The target is the copper homeostasis protein CutC homolog from Nocardioides: MSVLLEVAIRSERDVPGAEEGGADRMFLTGNEGLSPDLAATSAVLRVAQVPVRVMLRLNDSFTTNGGEFTRLVGLAEEYVALGAQGVAFGFLDADLEVDVATCRELAGRLPGVPWTFHHAIDSCLDSRRAWRDLLKLPGLDAVHASGSPRGLGVGYDDLLATAQGDERAAALMLPGTDLLPEQVPWLARAGIGQFHVGVQARPGASYKAYVDSGHVRSWRLLLDS

The starting binder is a nanobody, numbered sequentially along its chain: ELQLVESGGGLVQAGGSLTVSCAASGFTFGIVVMGWSRQAPGKERELVAAINSGGSTRYADTVKGRFTISRDNAKNTLYLQMNSLKPEDTAMYYCAAQVRERPGGLGYYDKYWGQGTQVTVSG

Predicted structure:
């Protein structure tokens, strides 16, 4: 019924502001947008009352190898055992298209665990093919997409057009990077039912500050209007 | 400074052939995924062909068997050979490059476009 608000968090200190402000889901990342360590994840999950998804990313590329893949599976199992509701990952192949085989294999190791395809979609060569490929993946219910790797300031028109032209893609879209309040009503009318806020939920738009319940509340009210 | 400059467009009769090219500078050409996209009036831009750094190619279904993408890494030039042209191939053709960026240690691929070259197929 209401539009889902996902808030980016970095530590247990972000949880009260996100939850008091009205987040429906939290997205936990570690330093540089990589996987958080287990102690930090445990601290978050001990206090969180809304679902938390945790980043599965151990390098700054969109590729992996057999050894790293094994580490990612183990890490995902640890996050789920600690109470994570889901995880986020995304792989591209050498053609900069979705690496369907790798994504399917990782998802298959996590039966019943919903997941988000992270921002790698904005680096795909062929956007239409990327959406078709993602629609085939089991357990995937969110795609963190901004229409451009530079964020919604650049990619908004393209993302909106994709949502208007494909209701199945719109149902997966989780817009986020540099999302502006004025973009929300148009994206929501196009069928998008979940939104991600990152630094916009923090004073000064900075990770030096904790998530602020007033900032989150403002986004909650916009999404409910 | 990254530049992509297309050339070779023009008017051609249906059934004819045309080659468009894209001169690239400002990045390491041989390691970049390159492509051609097209946009007809009133239509969305669509990917026509792509070639990765290893030389592997991909094509849209609408052009398979008629178009050939290639690259000359010594000349930093991307080509699209178009054969058996149809009126529906009429469009502005854009060169694209997917260049790796690493601001603050996080990587993504940013897409750069040229200004385009017009191909018009009369029929």
């Amino acid at each position: 019924m209401s539009v889902l608000l996902e808030v980016a968090i970095r530590s247990e200190r972000d949880v009260p502001g996100a939850e008091e402000g009205g987040a429906d889901r939290m997205f936990l990342t570690g330093n540089e947008g990589l996987s958080p360590d287990l102690a930090a994840t445990s601290a978050v999950l001990r206090v969180a009352q809304v679902p938390v998804r945790v980043m599965l990313r151990l390098n700054d590329s969109f590729t992996t190898n057999g050894g790293e893949f094994t580490r990612l599976v183990g890490l995902a199992e640890e996050y789920v055992a600690l109470g994570a509701q889901g995880v986020a990952f995304g792989f591209l192949d050498a053609d900069l298209e979705v690496d369907v085989a790798t994504c399917r294999e990782l998802a298959g190791r996590l039966p019943g665990v919903p997941w988000t395809f992270h921002h790698a979609i904005d680096s795909c060569l062929d956007s239409r093919r990327a959406w078709r490929d993602l629609l085939k993946l089991p357990g995937l219910d969110a795609v963190h997409a901004s229409g451009s790797p530079r964020g919604l300031g650049v990619g908004y028109d393209d993302l909106l057009a994709t949502a208007q032209g494909d209701e199945r893609a719109a149902a997966l879209m989780l817009p986020g990077t540099d999302l502006l309040p004025e973009q929300v009503p148009w994206l929501a009318r196009a069928g998008i039912g979940q939104f991600h806020v990152g630094v916009q939920a923090r004073p000064g738009a900075s990770y030096k500050a904790y998530v602020d319940s007033g900032h989150v509340r403002s986004w909650r009210l916009l999404l409910d209007s | 400074e990254l530049q992509l400059v297309e050339s070779g467009g023009g008017l051609v009769q249906a059934g004819g052939s045309l080659t468009v090219s894209c001169a690239a500078s400002g990045f390491t050409f041989g390691i970049v995924v390159m492509g051609w996209s097209r946009q007809a009036p009133g239509k969305e831009r669509e990917l026509v062909a792509a070639i990765n750094s290893g030389g592997s190619t991909r094509y849209a279904d609408t052009v398979k068997g008629r178009f050939t993408i290639s690259r000359d890494n010594a000349k930093n030039t991307l080509y699209l050979q178009m054969n058996s042209l149809k009126p529906e191939d009429t469009a502005m053709y854009y060169c694209a490059a997917q260049v790796r960026e690493r601001p603050g240690g996080l990587g993504y691929y940013d897409k750069y476009w040229g200004q385009g070259t017009q191909v018009t197929v009369s029929g």

All structures and binding outcomes here are computed predictions, and none has been measured.

## Variant 1: Tyr109

Problem: Binder Tyr109, in CDR3, rests against target Phe62, Leu96 and Ser123, and its backbone hydrogen-bonds to Ser123. What is the binding outcome of phenylalanine in place of Tyr109?

Solution: A large predicted reduction. The nanobody can no longer be placed reliably on the target. Only a hydroxyl is removed, and the starting contacts do not explain why it matters so much.

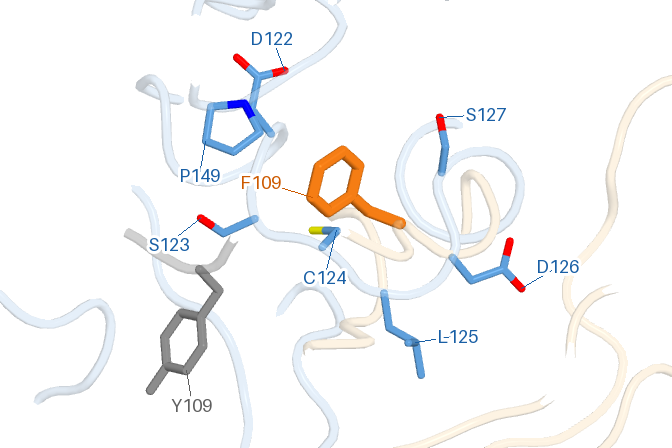
Phenylalanine in place of Tyr109, overlaid on the earlier pose, with the old side chain gray, the new one orange and target residues, including Ser123, Leu125 and Pro149, blue. The close-ups each come from a single predicted structure, whose polar contacts are dashed; the text follows the consensus of the predictions, so the two can differ.

## Variant 2: Asn52 and Ser56

Problem: In the binder's CDR2, Asn52 hydrogen-bonds to target Asp95, which Ser56 only grazes. What happens to binding with leucine in place of Asn52 and isoleucine in place of Ser56?

Solution: It likely goes down, and no dependable binding position emerges. Leucine's side chain cannot donate a hydrogen bond to aspartate, a plausible cost, though either replacement could be responsible.

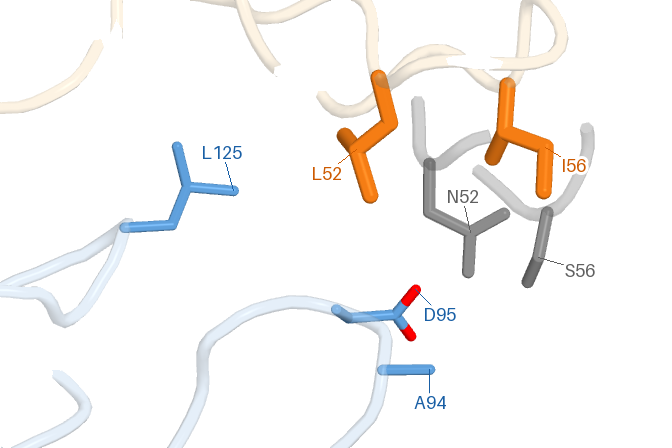
Leucine and isoleucine in place of Asn52 and Ser56, with target Ala94, Asp95 and Leu125.

## Variant 3: Gly104 and Tyr108

Problem: In CDR3, Gly104 brushes target Glu32 and Tyr108 leans on target Pro149. With leucine in place of each, does the nanobody hold on as well as before?

Solution: No, it is predicted to hold on far less well, and its placement becomes uncertain. Losing an aromatic ring against proline may hurt, as may losing glycine's flexibility.

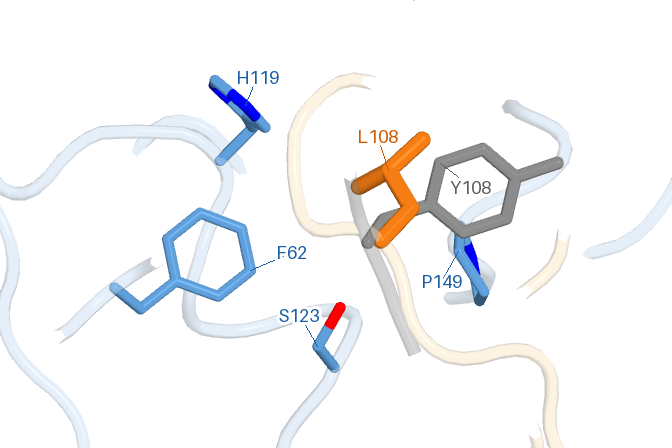
Leucine in place of Tyr108, with target Phe62, His119, Ser123 and Pro149.

## Variant 4: Tyr112

Problem: Tyr112, at the end of CDR3, scarcely reaches target Arg150. What is the outcome of tryptophan in its place?

Solution: A large drop in predicted binding, with no convincing complex. So faint a contact does not explain this, though the larger ring may disturb the loop's base.

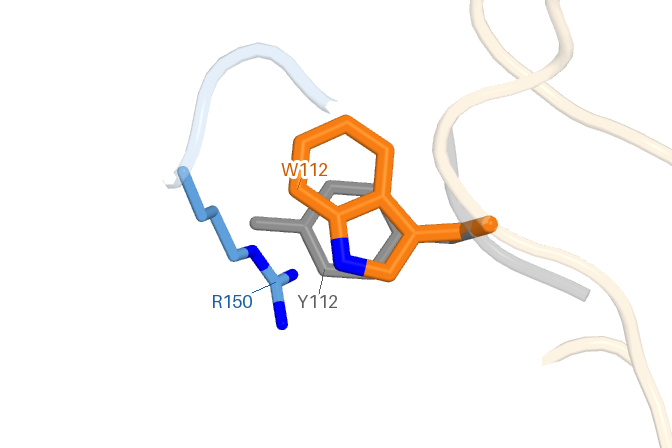
Tryptophan in place of Tyr112, overlaid on the earlier pose, with target Arg150.

## Variant 5: Arg58 and Tyr109

Problem: Arg58, in CDR2, lies against target Asp95 and salt-bridges target Glu97, close to the target's like-charged Arg129. Binder Tyr109 covers target Phe62, Leu96 and Ser123. What happens with histidine in place of Arg58 and leucine in place of Tyr109?

Solution: Binding likely falls steeply, and the new contacts cannot be assigned. A charge pair and an aromatic surface go together, so their costs cannot be separated.

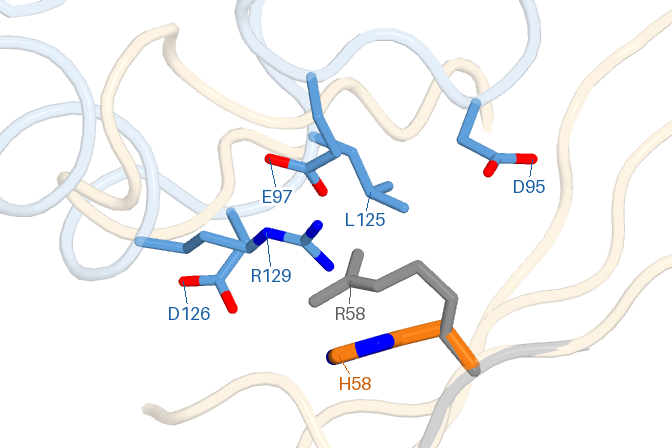
Histidine in place of Arg58, overlaid on the earlier pose, with target Asp95, Glu97 and Arg129.

## Variant 6: Arg102

Problem: Arg102, in CDR3, forms a salt bridge with target Asp60. Does a variant with leucine in its place hold on as well?

Solution: No, its modelled hold is much weaker, with no trustworthy pose. Leucine cannot pair with the acid, and that pairing may help position the loop in this design.

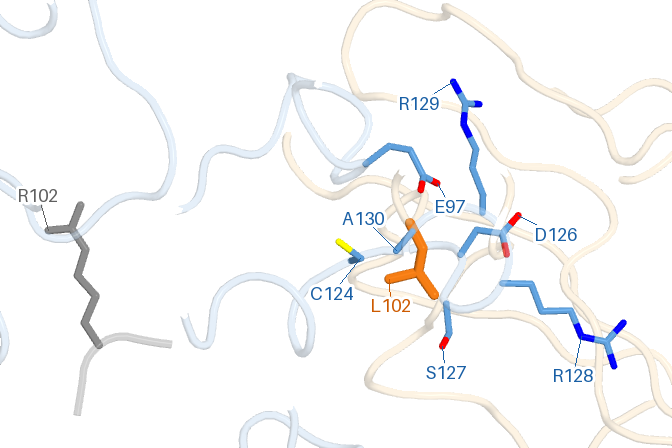
Leucine in place of Arg102, overlaid on the earlier pose, with target residues including Asp126, Arg128 and Arg129.

## Variant 7: Val33 and Gln98

Problem: Val33, in CDR1, touches target Leu96. Gln98, in CDR3, meets target Leu96 and Leu125 and hydrogen-bonds to the backbone of target Ser123. What is the outcome of glycine in place of Val33 and valine in place of Gln98?

Solution: A large predicted improvement, so this variant replaces the starting design as the current lead. Val98 sits against both leucines, which Gly33 only skims. Binder Val32 now reaches target Leu96, framework Glu46 pairs with target Arg128, and binder Arg58 bonds to the backbone of target Asp95. Some CDR3 contacts with target Ser123, Leu125 and Pro149 are lost. Valine probably suits the leucines better, and glycine may make room, but neither is tested alone.

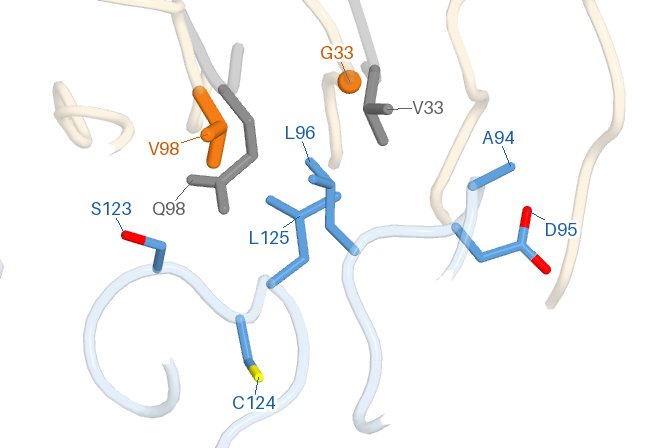
Valine in place of Gln98 and glycine in place of Val33, with target Leu96, Ser123 and Leu125.

## Variant 8: Val32, Gly105 and Gly107

Problem: Binder Val32 contacts target Leu96. In CDR3, Gly105 grazes target Glu32, and the Gly107 backbone hydrogen-bonds to target Arg57. What happens with methionine in place of Val32, tyrosine in place of Gly105 and valine in place of Gly107?

Solution: Binding likely drops far below the current lead's, without a reliable pose. The loop may need its glycines to bend, although methionine could also contribute.

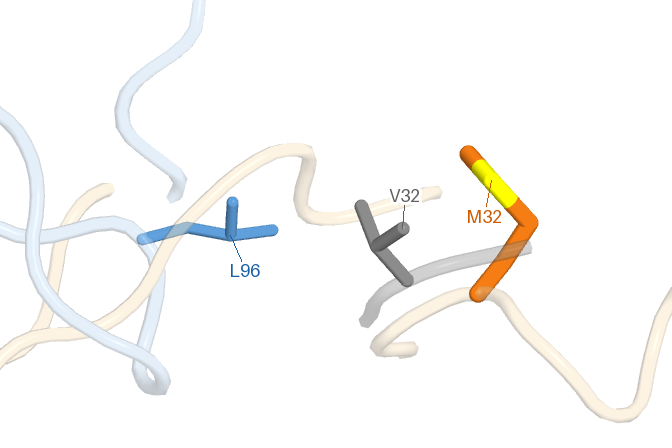
Methionine in place of Val32, overlaid on the earlier pose, with target Leu96.

## Variant 9: Gly107, Tyr108 and Asp110

Problem: Along CDR3, Gly107 bonds to target Arg57, Tyr108 lies against target Phe62 and Pro149, and Asp110 salt-bridges target Arg150. With histidine, lysine and alanine in their respective places, does the nanobody hold on as well?

Solution: No, it is expected to hold on far less well, and its position is unresolved. Removing an acid and adding a base plausibly disfavors the Arg150 region, but the lost ring or glycine could matter too.

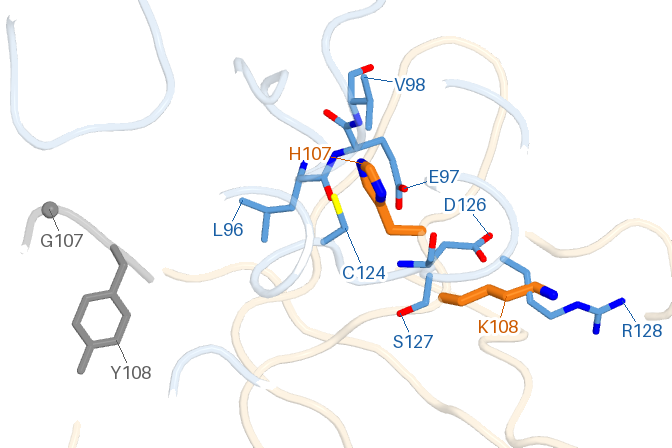
Lysine in place of Tyr108 and histidine in place of Gly107, overlaid on the earlier pose, with target residues including Leu96, Glu97 and Asp126.

## Variant 10: Phe29, Gly54 and Leu106

Problem: Phe29 in CDR1 and Gly54 in CDR2 make no lasting target contact, while the backbone of Leu106 in CDR3 bonds to target Arg57. What is the outcome of serine in place of Phe29 and arginine in place of both Gly54 and Leu106?

Solution: A predicted improvement, and all three replacements join the current lead. Ser29 and Arg54 still lack steady partners, Arg106 lightly touches target Glu32 and Asp60, and binder Tyr109 gains contact with target Ser61. Positive charge near those acids may help, but the contacts do not settle the cause.

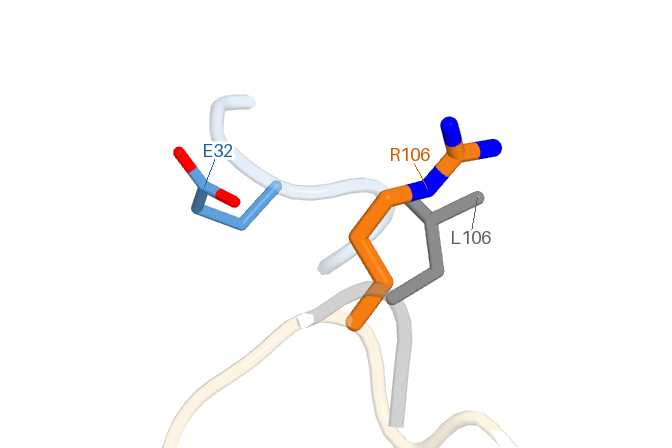
Arginine in place of Leu106, with target Glu32.

## Variant 11: Arg58 and Lys111

Problem: Binder Arg58 now salt-bridges target Asp95 and Glu97. Lys111, in CDR3, bonds to the backbone of target Cys124 and touches target Pro149. What happens with histidine in place of Arg58 and isoleucine in place of Lys111?

Solution: Binding likely goes down sharply. His58 merely brushes target Glu97 and Arg129. Ile111 meets target Ser123 and Pro149 without the hydrogen bond, and binder Tyr109 leaves target Ser61. Lost polar bonds at either replaced position could explain the fall.

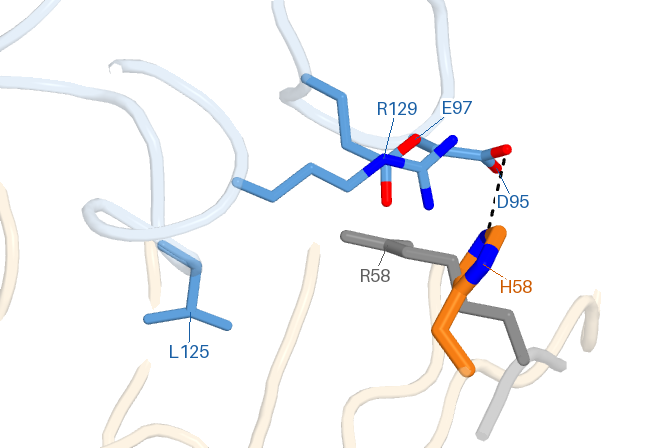
Histidine in place of Arg58, with target Asp95, Glu97, Leu125 and Arg129.

## Variant 12: Arg102

Problem: In the current lead, binder Arg102 only skims target Asp60. With threonine in its place, does the nanobody hold on as well?

Solution: Yes, about as well by prediction, and the current lead keeps arginine. Thr102 has no consistent target contact. Unlike in variant 6, there is no salt bridge to lose, which probably explains the tolerance.

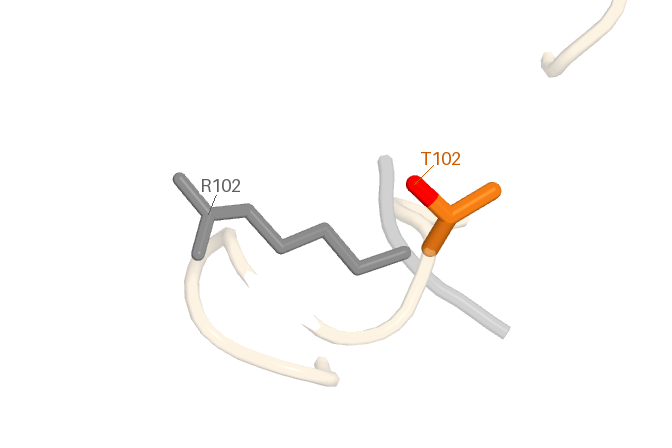
Threonine in place of Arg102, with no target residue close enough to draw.

## Variant 13: Arg58

Problem: Binder Arg58 pairs with target Asp95 and Glu97 and bonds to the Asp95 backbone. What is the outcome of threonine in its place?

Solution: A large predicted reduction. Thr58 hardly reaches Asp95, and a new contact between binder Tyr108 and target Asp60 does not compensate. This lone replacement suggests that the acidic patch needs arginine's reach and charge.

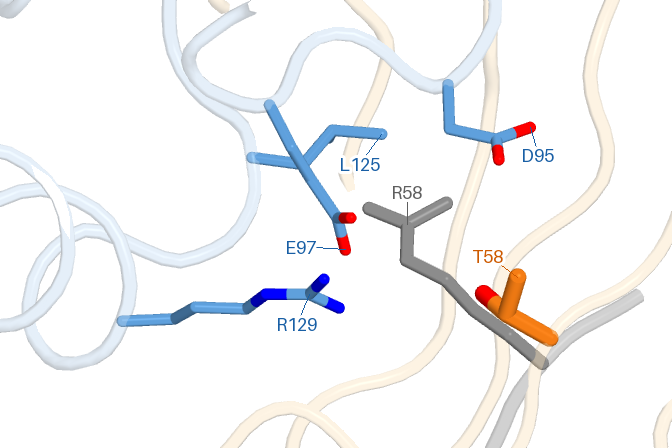
Threonine in place of Arg58, with target Asp95, Glu97, Leu125 and Arg129.

## Variant 14: Arg58, Arg106 and Gly107

Problem: Binder Arg58 engages those same acids, while Arg106 grazes target Glu32 and Asp60, and Gly107 grazes target Arg57 and Asp60. What happens with isoleucine in place of Arg58, asparagine in place of Arg106 and arginine in place of Gly107?

Solution: Binding likely falls a long way. Ile58 touches target Glu97 without a salt bridge, Asn106 skims target Gly33 and His119, and Arg107 approaches target Arg150. Lost charge pairs and new repulsion probably outweigh contacts gained by binder Asn52 and Tyr108.

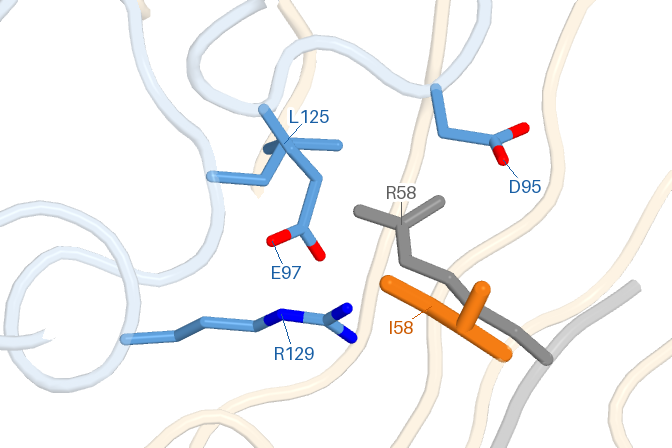
Isoleucine in place of Arg58, with target Asp95, Glu97, Leu125 and Arg129.

## Variant 15: Val32

Problem: Val32, in CDR1, rests on target Leu96. With leucine in its place, does the nanobody hold on as well?

Solution: Yes, and it is predicted to hold on even better, becoming the current lead. Leu32 keeps the Leu96 contact, binder Tyr109 gains a hydrogen bond to the backbone of target Phe62, and binder Lys111 meets target Leu125. The longer side chain may seat the interface more snugly.

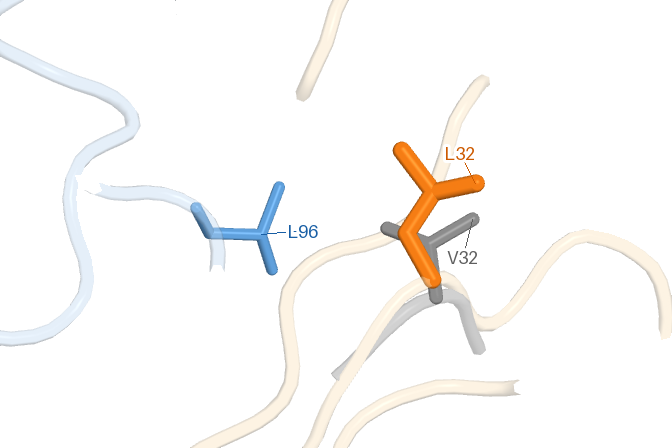
Leucine in place of Val32, with target Leu96.

## What the target wants

The best design is variant 15, predicted to bind far better than the start and carrying Ser29, Leu32, Gly33, Arg54, Val98 and Arg106: ELQLVESGGGLVQAGGSLTVSCAASGFTSGILGMGWSRQAPGKERELVAAINSRGSTRYADTVKGRFTISRDNAKNTLYLQMNSLKPEDTAMYYCAAVVRERPGGRGYYDKYWGQGTQVTVSG

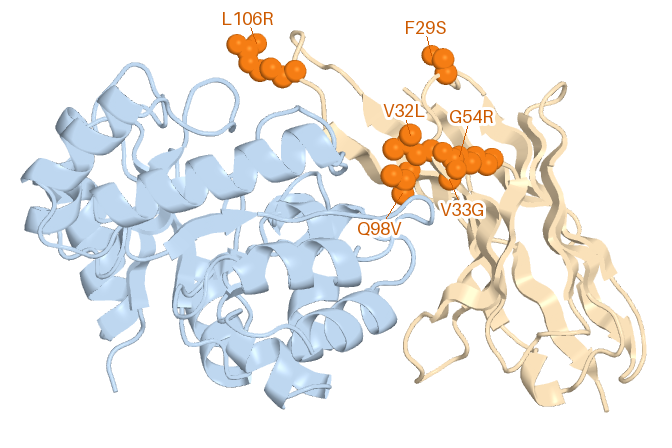
The final complex, with the target pale blue, the binder pale orange and side chains that differ from the start as orange spheres.

The predictions favor branched hydrophobic side chains against target Leu96 and Leu125, supplied by binder Leu32 and Val98 alongside a small Gly33. They also favor tyrosine at binder position 109, against target Phe62, Leu92 and Leu96, where even phenylalanine fares poorly in the starting design. Binder Tyr108 covers target Pro149, though its contribution is never isolated.

Around this core, they favor complementary charges. Binder Arg58 against target Asp95 and Glu97 has the clearest support. The final model also pairs binder Arg100, Arg106 and Asp110 with target Asp60, Glu32 and Arg150 respectively, while binder Asn52 and Lys111 supply hydrogen bonds.

The predictions argue against shorter, neutral side chains at binder position 58 and tryptophan at 112. Less certainly, because those replacements come in groups, they disfavor bulky residues in place of the CDR3 glycines and added positive charge beside target Arg150.